The target is the phage gp6-like head-tail connector protein from Actinomycetes, and the binder is a 77-residue miniprotein.

Target sequence: MAPWADTEDAQLIWADAVEMDPALLQHLLDVSQELCEAYAPALAEGAPVPARYKQAVVQQARETWSNAQRDGDVLGFDGDYAIRVRPLADSVKQLLRPRRGVDPWMVGGAST

Starting binder sequence: SYIKDRFKKLIESNMAILEDLKAEGGDYRDIFKLAVEQIRDFIKAYGEKELKERRKELKKEYENNEIFNALYEEVSQ

Folding the sequences together gives this model.
Amino acid sequence: MAPWADTEDAQLIWADAVEMDPALLQHLLDVSQELCEAYAPALAEGAPVPARYKQAVVQQARETWSNAQRDGDVLGFDGDYAIRVRPLADSVKQLLRPRRGVDPWMVGGAST
Amino acid sequence: SYIKDRFKKLIESNMAILEDLKAEGGDYRDIFKLAVEQIRDFIKAYGEKELKERRKELKKEYENNEIFNALYEEVSQ
Repeated sequence: MAPWADTEDAQLIWADAVEMDPALLQHLLDVSQELCEAYAPALAEGAPVPARYKQAVVQQARETWSNAQRDGDVLGFDGDYAIRVRPLADSVKQLLRPRRGVDPWMVGGAST
Repeated sequence: SYIKDRFKKLIESNMAILEDLKAEGGDYRDIFKLAVEQIRDFIKAYGEKELKERRKELKKEYENNEIFNALYEEVSQ
């Protein structure tokens, strides 16, 4: 359950996050990681988190926030945020499971 | 200094991601566009004037790197 991306990673990749409420930013990262974990290939125990996984979580958080602002989602007063969970964005899916040019020769042919 | 170091880190992180995707034989063009967007947003947030000199320094450092040069050209438009 360790975060793939910390607040510093998020603020680097997503410059606007520097001005966000830290609790809101963390919430977006947490929900985004849950979605990414359900889709991504599992990481081996103790393996370092790939840079593209960190990017994926932050980009998903950014997409979720962008849609929430457009849709006017309401934040809860009891400490829970009422931001709708969005499906993984196409770019996030590509970071987690890269679309190959589908080169059958690379997958099944010349490799040994 | 801090902003300049962060800028370099952003660019190098995206270069590493793009290099990995390219090495895997993947289509990385959508991820390339995402990297360009991140770099442009960073420059907008922290100021073109402050980063102009840093961009020149990085271009000199990475002048033989194909991925860096592509990012540099696209960001410059």

Every structure and every effect described here is a likely but unverified prediction from a structural model, and none of it has been measured.

Trial 1 makes the double mutation E19N/Q38N in the starting design. Glu19, on the binder's first helix, has no steady contact with the target. Gln38, on the second helix, packs against the target's Ile13 and hydrogen-bonds to its Gln55. Our model suggests that E19N/Q38N strongly hinders recognition of the target, so the starting design remains the best design so far. Asn38 now hydrogen-bonds to the target's Arg62 instead, and the binder's Arg6 loses its contacts with the target's Glu8. Asparagine is shorter than glutamine, so it probably cannot keep both old contacts, though the pair leaves the blame unassigned.

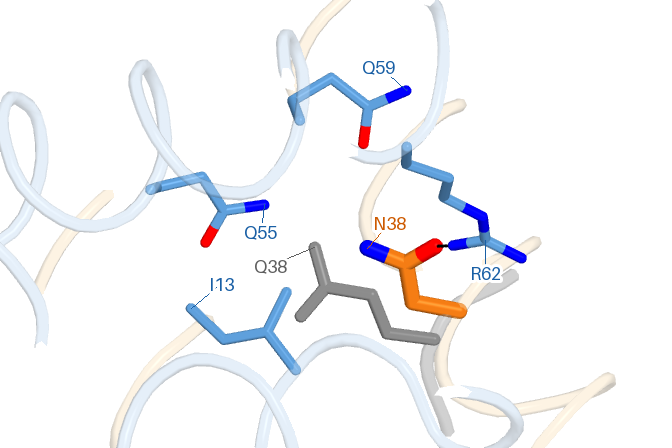
Close-up of Q38N with the target's Ile13, Gln55, Gln59 and Arg62; the old side chain is gray, the new one orange and the target's residues blue. Dashes in these pictures mark polar contacts in a single prediction; the text follows the consensus of the predictions, so the two can differ.

Trial 2 makes E37Q/A45D in the starting design. Both residues are on the second helix: Glu37 forms a salt bridge with the target's Arg62, while Ala45 only grazes the target's Ala15. All told, the E37Q/A45D variant is predicted to bind the target much more weakly, and the best design so far is unchanged. Gln37 finds no steady partner, Asp45 packs against Ala15 but lies close to the target's Asp16, and the whole binder shifts. Charge offers a likely reason: one mutation removes an attraction and the other adds a repulsion, but their shares cannot be separated.

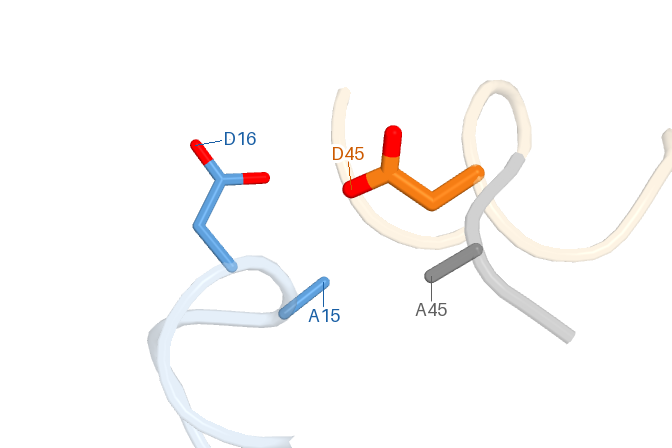
Close-up of A45D with the target's Ala15 and Asp16.

Trial 3 makes R6F/E37A in the starting design. Arg6, on the first helix, forms a salt bridge with the target's Glu8, hydrogen-bonds to that residue's backbone and packs against Glu8 and Leu12. Glu37 again starts out paired with the target's Arg62. With R6F/E37A, the overall complex is predicted to be much more loosely bound, and the starting design stays in place. The model finds no reliable placement for this variant, so no new contacts can be read. Both mutations delete a charge that faces an opposite charge, which may be the cause.

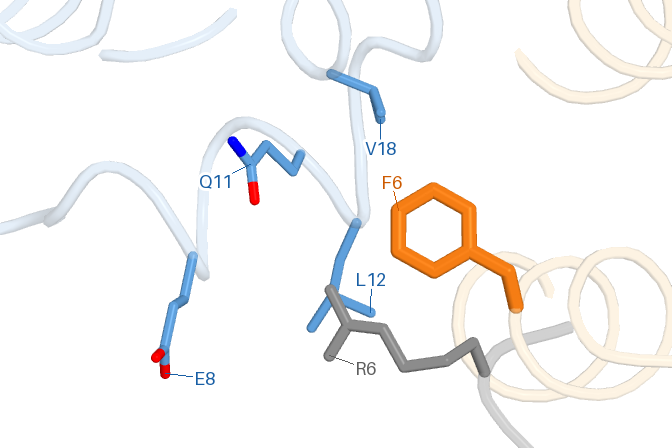
Close-up of R6F with the target's Glu8, Gln11, Leu12 and Val18.

Trial 4 makes I17L/F42L in the starting design. Ile17, on the first helix, packs against the target's Ala51, Arg52 and Gln55; Phe42, on the second, packs against its Leu12. Our model suggests that I17L/F42L strongly hinders recognition of the target, and the best design so far does not change. Leu17 keeps Arg52 and Gln55 and swaps Ala51 for Leu95, but Leu42 merely grazes Ala15. Losing the aromatic ring at 42 probably leaves Leu12 less well covered, though the change at 17 may matter too.

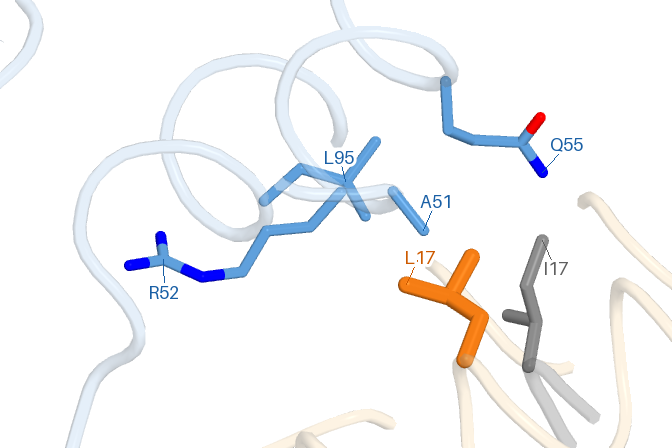
Close-up of I17L with the target's Ala51, Arg52, Gln55 and Leu95.

Trial 5 makes N14Q/G26V in the starting design. Asn14, on the first helix, grazes the target's Gln55. Gly26, in the loop between the first two helices, grazes Arg99 and Gly101. All told, the N14Q/G26V variant is predicted to bind the target more weakly, so the starting design is kept. Yet Gln14 gains a hydrogen bond to Gln55, and Val26 packs against Pro98 and Arg99. The binder's Arg6 does lose some contact with Glu8, but the contacts as a whole do not clearly explain the result.

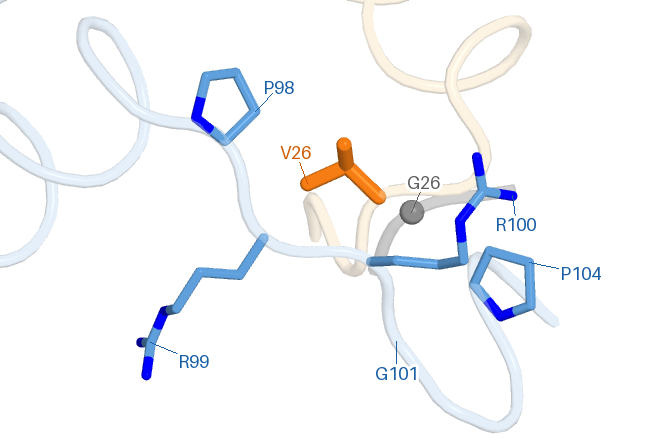
Close-up of G26V with the target's Pro98, Arg99, Arg100, Gly101 and Pro104.

Trial 6 makes the single mutation N14H in the starting design, at the same first-helix position beside the target's Gln55. With N14H, the overall complex is predicted to be much more loosely bound, and the best design so far stands. His14 gains a hydrogen bond to Gln55 and no contact is seen to be lost, so the contacts do not account for the drop. A new hydrogen bond is no guarantee of a better complex.

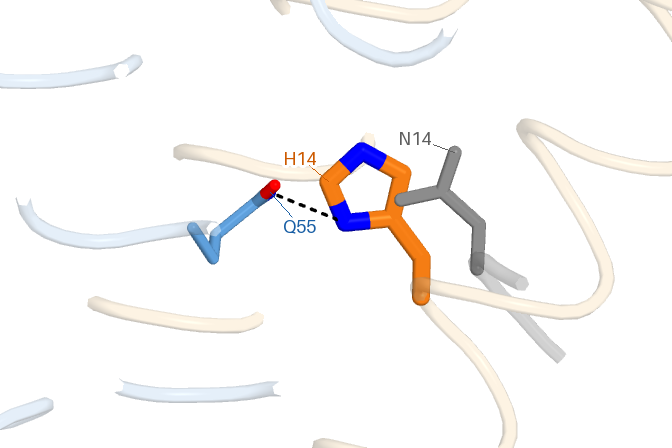
Close-up of N14H with the target's Gln55.

Trial 7 makes S13V/I17Y/G26T/D27Y in the starting design. On the first helix, Ser13 grazes the target's Ala51 and Ile17 packs against Ala51, Arg52 and Gln55. In the loop, Gly26 and Asp27 only graze the target. Our model suggests that S13V/I17Y/G26T/D27Y hinders recognition of the target, and the starting design is still the one to beat. Tyr27 gains backbone hydrogen bonds to Arg99 and Gly101 and packs against Arg99 and Asp103, and Thr26 packs against Pro98. Val13 still only grazes the target, however, and Tyr17 keeps only Gln55. Tyrosine may be too large for the place isoleucine fills, though four mutations together prove little about any one.

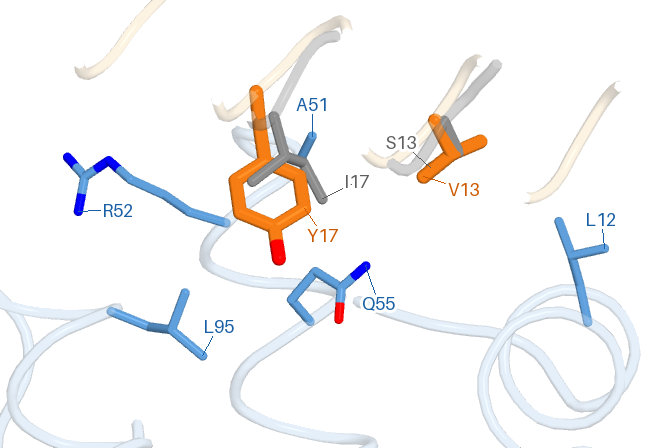
Close-up of I17Y and S13V with the target's Leu12, Ala51, Arg52, Gln55 and Leu95.

Trial 8 makes Q38N alone in the starting design, where Gln38 packs against the target's Ile13 and hydrogen-bonds to Gln55. All told, the Q38N variant is predicted to bind the target much more weakly, and the best design so far is unchanged. As in trial 1, Asn38 bonds to Arg62 instead. The binder's Glu37 loses its salt bridge with that same arginine, and Arg6 loses its own with Glu8. This shows that Q38N is enough to do the damage without E19N, and the shorter side chain remains the likely reason.

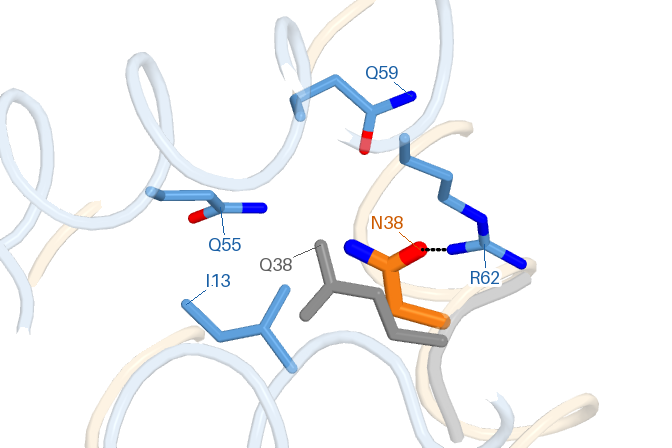
Close-up of Q38N as a single mutation, with the target's Ile13, Gln55, Gln59 and Arg62.

Trial 9 makes L21W/G26V in the starting design. Leu21, near the end of the first helix, packs against the target's Pro98, and Gly26 grazes Arg99 and Gly101. With L21W/G26V, the overall complex is predicted to be about as tightly bound, so the starting design is retained. Trp21 reaches Arg52, Leu95 and Pro98, and Val26 packs against Pro98 and Arg100, while Ile17 loses its packing on Gln55. The added surface may be offset by that loss.

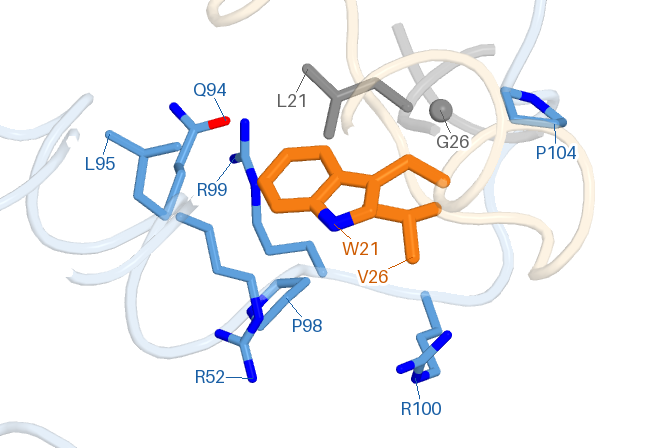
Close-up of L21W and G26V with the target's Arg52, Gln94, Leu95, Pro98, Arg99, Arg100 and Pro104.

Trial 10 makes L10V/L34T in the starting design. Leu10, on the first helix, packs against the target's Leu12; Leu34, on the second, packs against Gln59. Our model suggests that L10V/L34T strongly hinders recognition of the target, and the best design so far stays as it is. No reliable placement emerges, so the new contacts are unknown. Both replacements are smaller and threonine is also more polar, so lost greasy surface is a plausible cause.

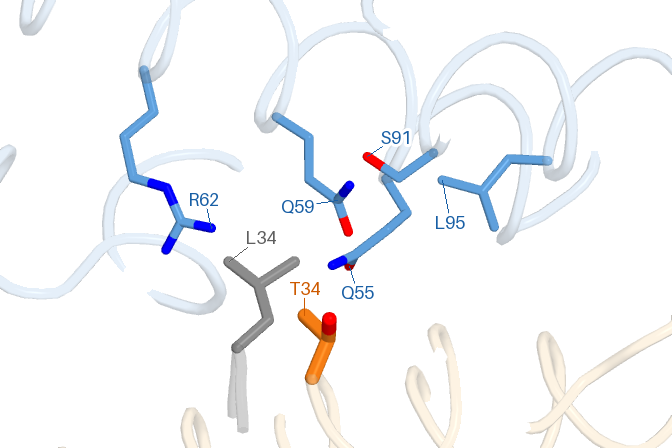
Close-up of L34T with the target's Gln55, Gln59, Arg62, Ser91 and Leu95.

Trial 11 makes S13F/Y28F in the starting design. Ser13 grazes the target's Ala51, and Tyr28, in the loop, has no steady contact. All told, the S13F/Y28F variant is predicted to bind the target more strongly, and it becomes the best design so far. Phe13 packs against Ile13, Ala51, Lys54 and Gln55, and Phe28 against Pro104 and Trp105. Two aromatic rings now cover target surface that was barely used, which probably helps, though the pair does not show which matters more.

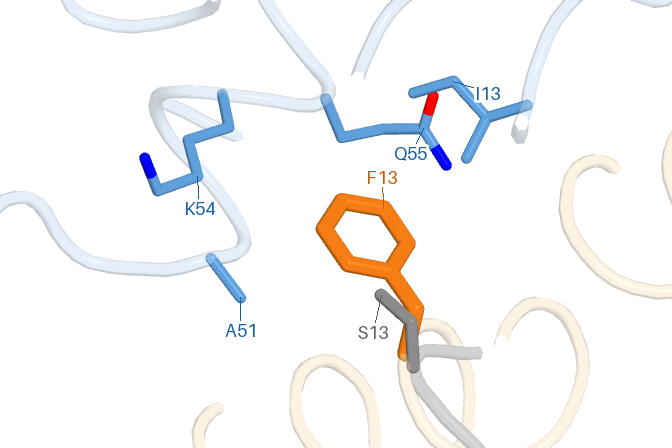
Close-up of S13F with the target's Ile13, Ala51, Lys54 and Gln55.

Trial 12 adds G26F to that new best design, where Gly26 grazes the target's Arg99. With G26F, the overall complex is predicted to be more tightly bound, and the mutation is carried forward. Phe26 packs against Pro98, Arg99 and Arg100, and the neighboring Gly25 gains a backbone hydrogen bond with Gly101. The binder's Asp20 loses a salt bridge with Arg52, but the large ring's added contact seems to outweigh it.

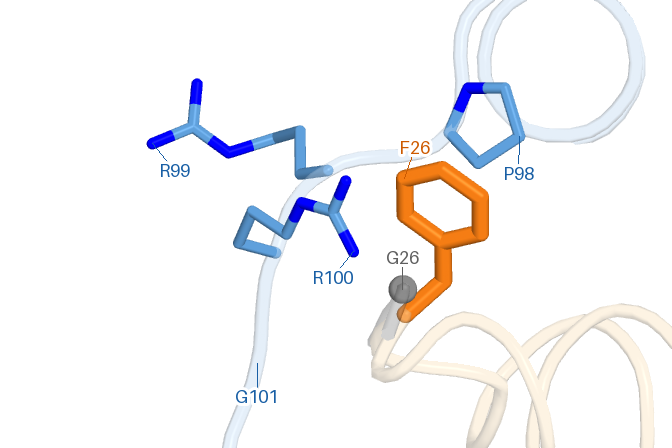
Close-up of G26F with the target's Pro98, Arg99, Arg100 and Gly101.

Trial 13 makes N14H/D20Y/A23E/D30E in the best design so far. Asn14 now hydrogen-bonds to the target's Gln55, Asp20 grazes Arg52, Ala23 touches nothing steadily, and Asp30, at the start of the second helix, packs against and hydrogen-bonds to Gln94. Our model suggests that N14H/D20Y/A23E/D30E enhances recognition of the target, and all four mutations are carried forward. Tyr20 packs against Arg52, and Glu30 keeps its packing on Gln94 but not the hydrogen bond. His14 only grazes Gln55, and Glu23 still has no steady contact. The tyrosine's larger surface may help, but the four are not separated. N14H, so costly alone in trial 6, is evidently tolerated in this company.

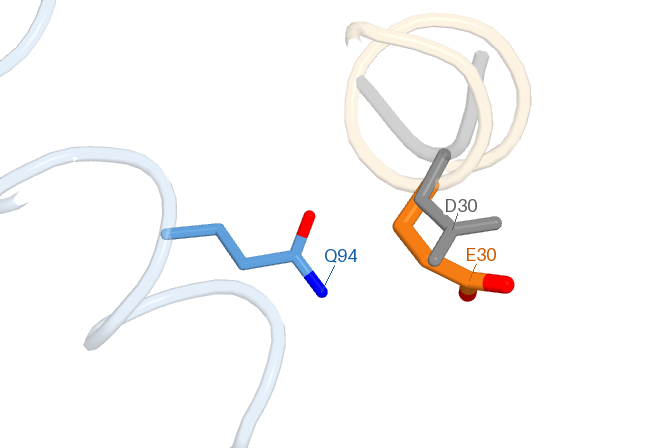
Close-up of D30E with the target's Gln94.

Trial 14 makes K9Y/H14Y/G25T/L34T in the best design so far. Lys9 packs against the target's Leu12, His14 grazes Gln55, Gly25 shares a backbone hydrogen bond with Gly101, and Leu34 packs against Gln55 and Gln59. All told, the K9Y/H14Y/G25T/L34T variant is predicted to bind the target much more weakly, so the design from trial 13 is kept. Tyr9 and Thr25 preserve the old contacts, and Tyr14 gains packing and a hydrogen bond at Gln55. Thr34, though, only grazes its neighbors, and Glu37 loses its salt bridge with Arg62. The smaller, more polar threonine is a reasonable suspect, but not a proven one.

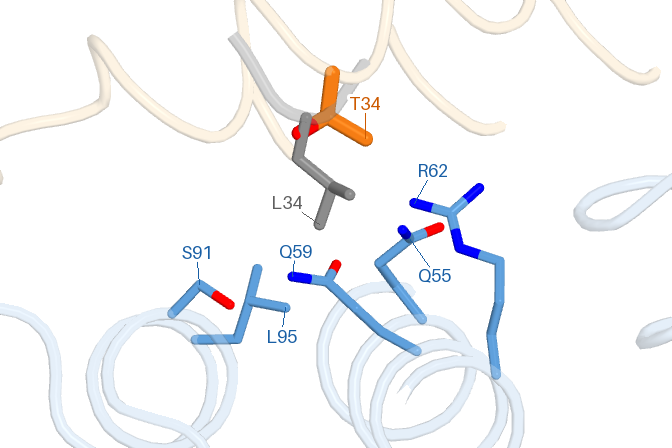
Close-up of L34T in the later design, with the target's Gln55, Gln59, Arg62, Ser91 and Leu95.

Trial 15 makes R6L in the best design so far, where Arg6 forms a salt bridge with the target's Glu8 and packs against Leu12. With R6L, the overall complex is predicted to be just about as tightly bound, and Arg6 is kept. Leu6 gives up the salt bridge but still packs against Leu12, and that greasy contact may make up for the lost charge pair.

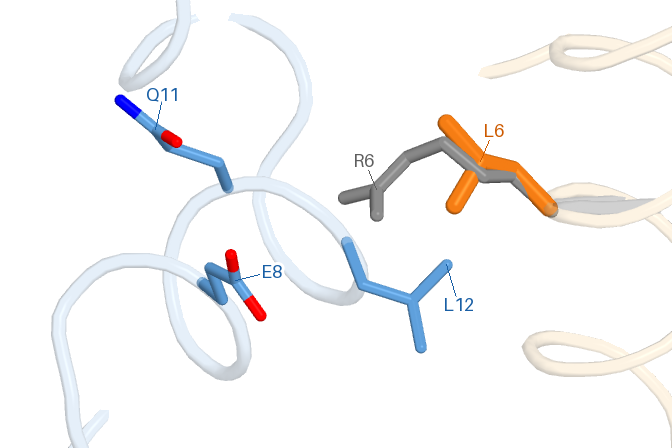
Close-up of R6L with the target's Glu8, Gln11 and Leu12.

Trial 16 makes L10I/I67V in the best design so far. Leu10 packs against the target's Leu12, while Ile67, on the fourth helix, has no steady contact. Our model suggests that L10I/I67V does not appreciably affect recognition of the target, so the design from trial 13 stays. Ile10 packs against Leu12 and Ile13, and Val67 still touches nothing steadily. Isoleucine matches leucine in size and greasiness, which probably explains the tie.

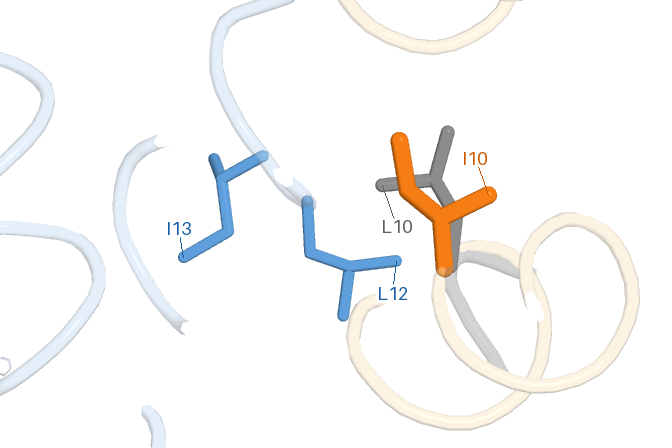
Close-up of L10I with the target's Leu12 and Ile13.

The overall best is therefore the design from trial 13, which carries S13F, N14H, D20Y, A23E, G26F, Y28F and D30E and is predicted to bind far more strongly than the starting design.

Final binder sequence: SYIKDRFKKLIEFHMAILEYLKEEGFDFREIFKLAVEQIRDFIKAYGEKELKERRKELKKEYENNEIFNALYEEVSQ

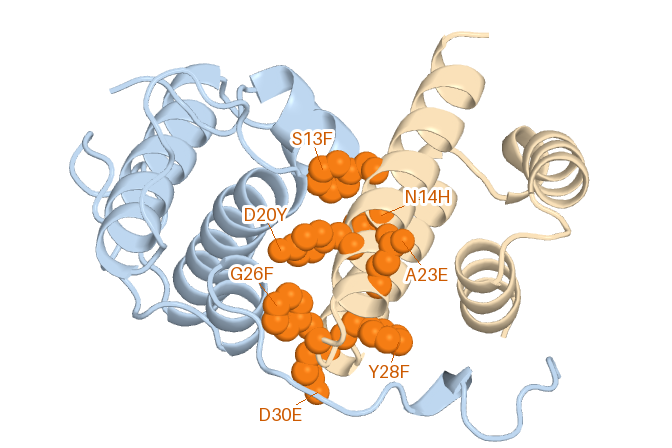
The whole final complex, with the target in pale blue, the binder in pale orange and the side chains that differ from the start as orange spheres.

What, then, does this target want from a binder? The predictions favor large aromatic side chains around its helical groove and its loop. Phenylalanine at binder position 26, against the target's Pro98, Arg99 and Arg100, has the clearest support, since it helps alone; valine there gives no gain in either pair tried. Phenylalanines at 13 and 28 help as a pair, and tyrosine at 20, against Arg52, arrives within a helpful group.

Along the helices, the predictions favor greasy residues of the right size. Position 10 accepts leucine or isoleucine over Leu12, position 17 looks best left as isoleucine, and position 34 as leucine, with threonine there appearing only in failing combinations. Position 6 accepts arginine or leucine in the final design.

Polar positions need more precision. Glutamine at 38 should stay, because even asparagine is costly by itself. Glutamate at 37, facing Arg62, is probably worth keeping, though it was only ever replaced alongside another mutation. Position 14 depends on its surroundings, so a change there needs retesting in each new design. Finally, it seems wise to avoid placing an acid at 45, near the target's Asp16, and to avoid judging a mutation by a gained hydrogen bond alone.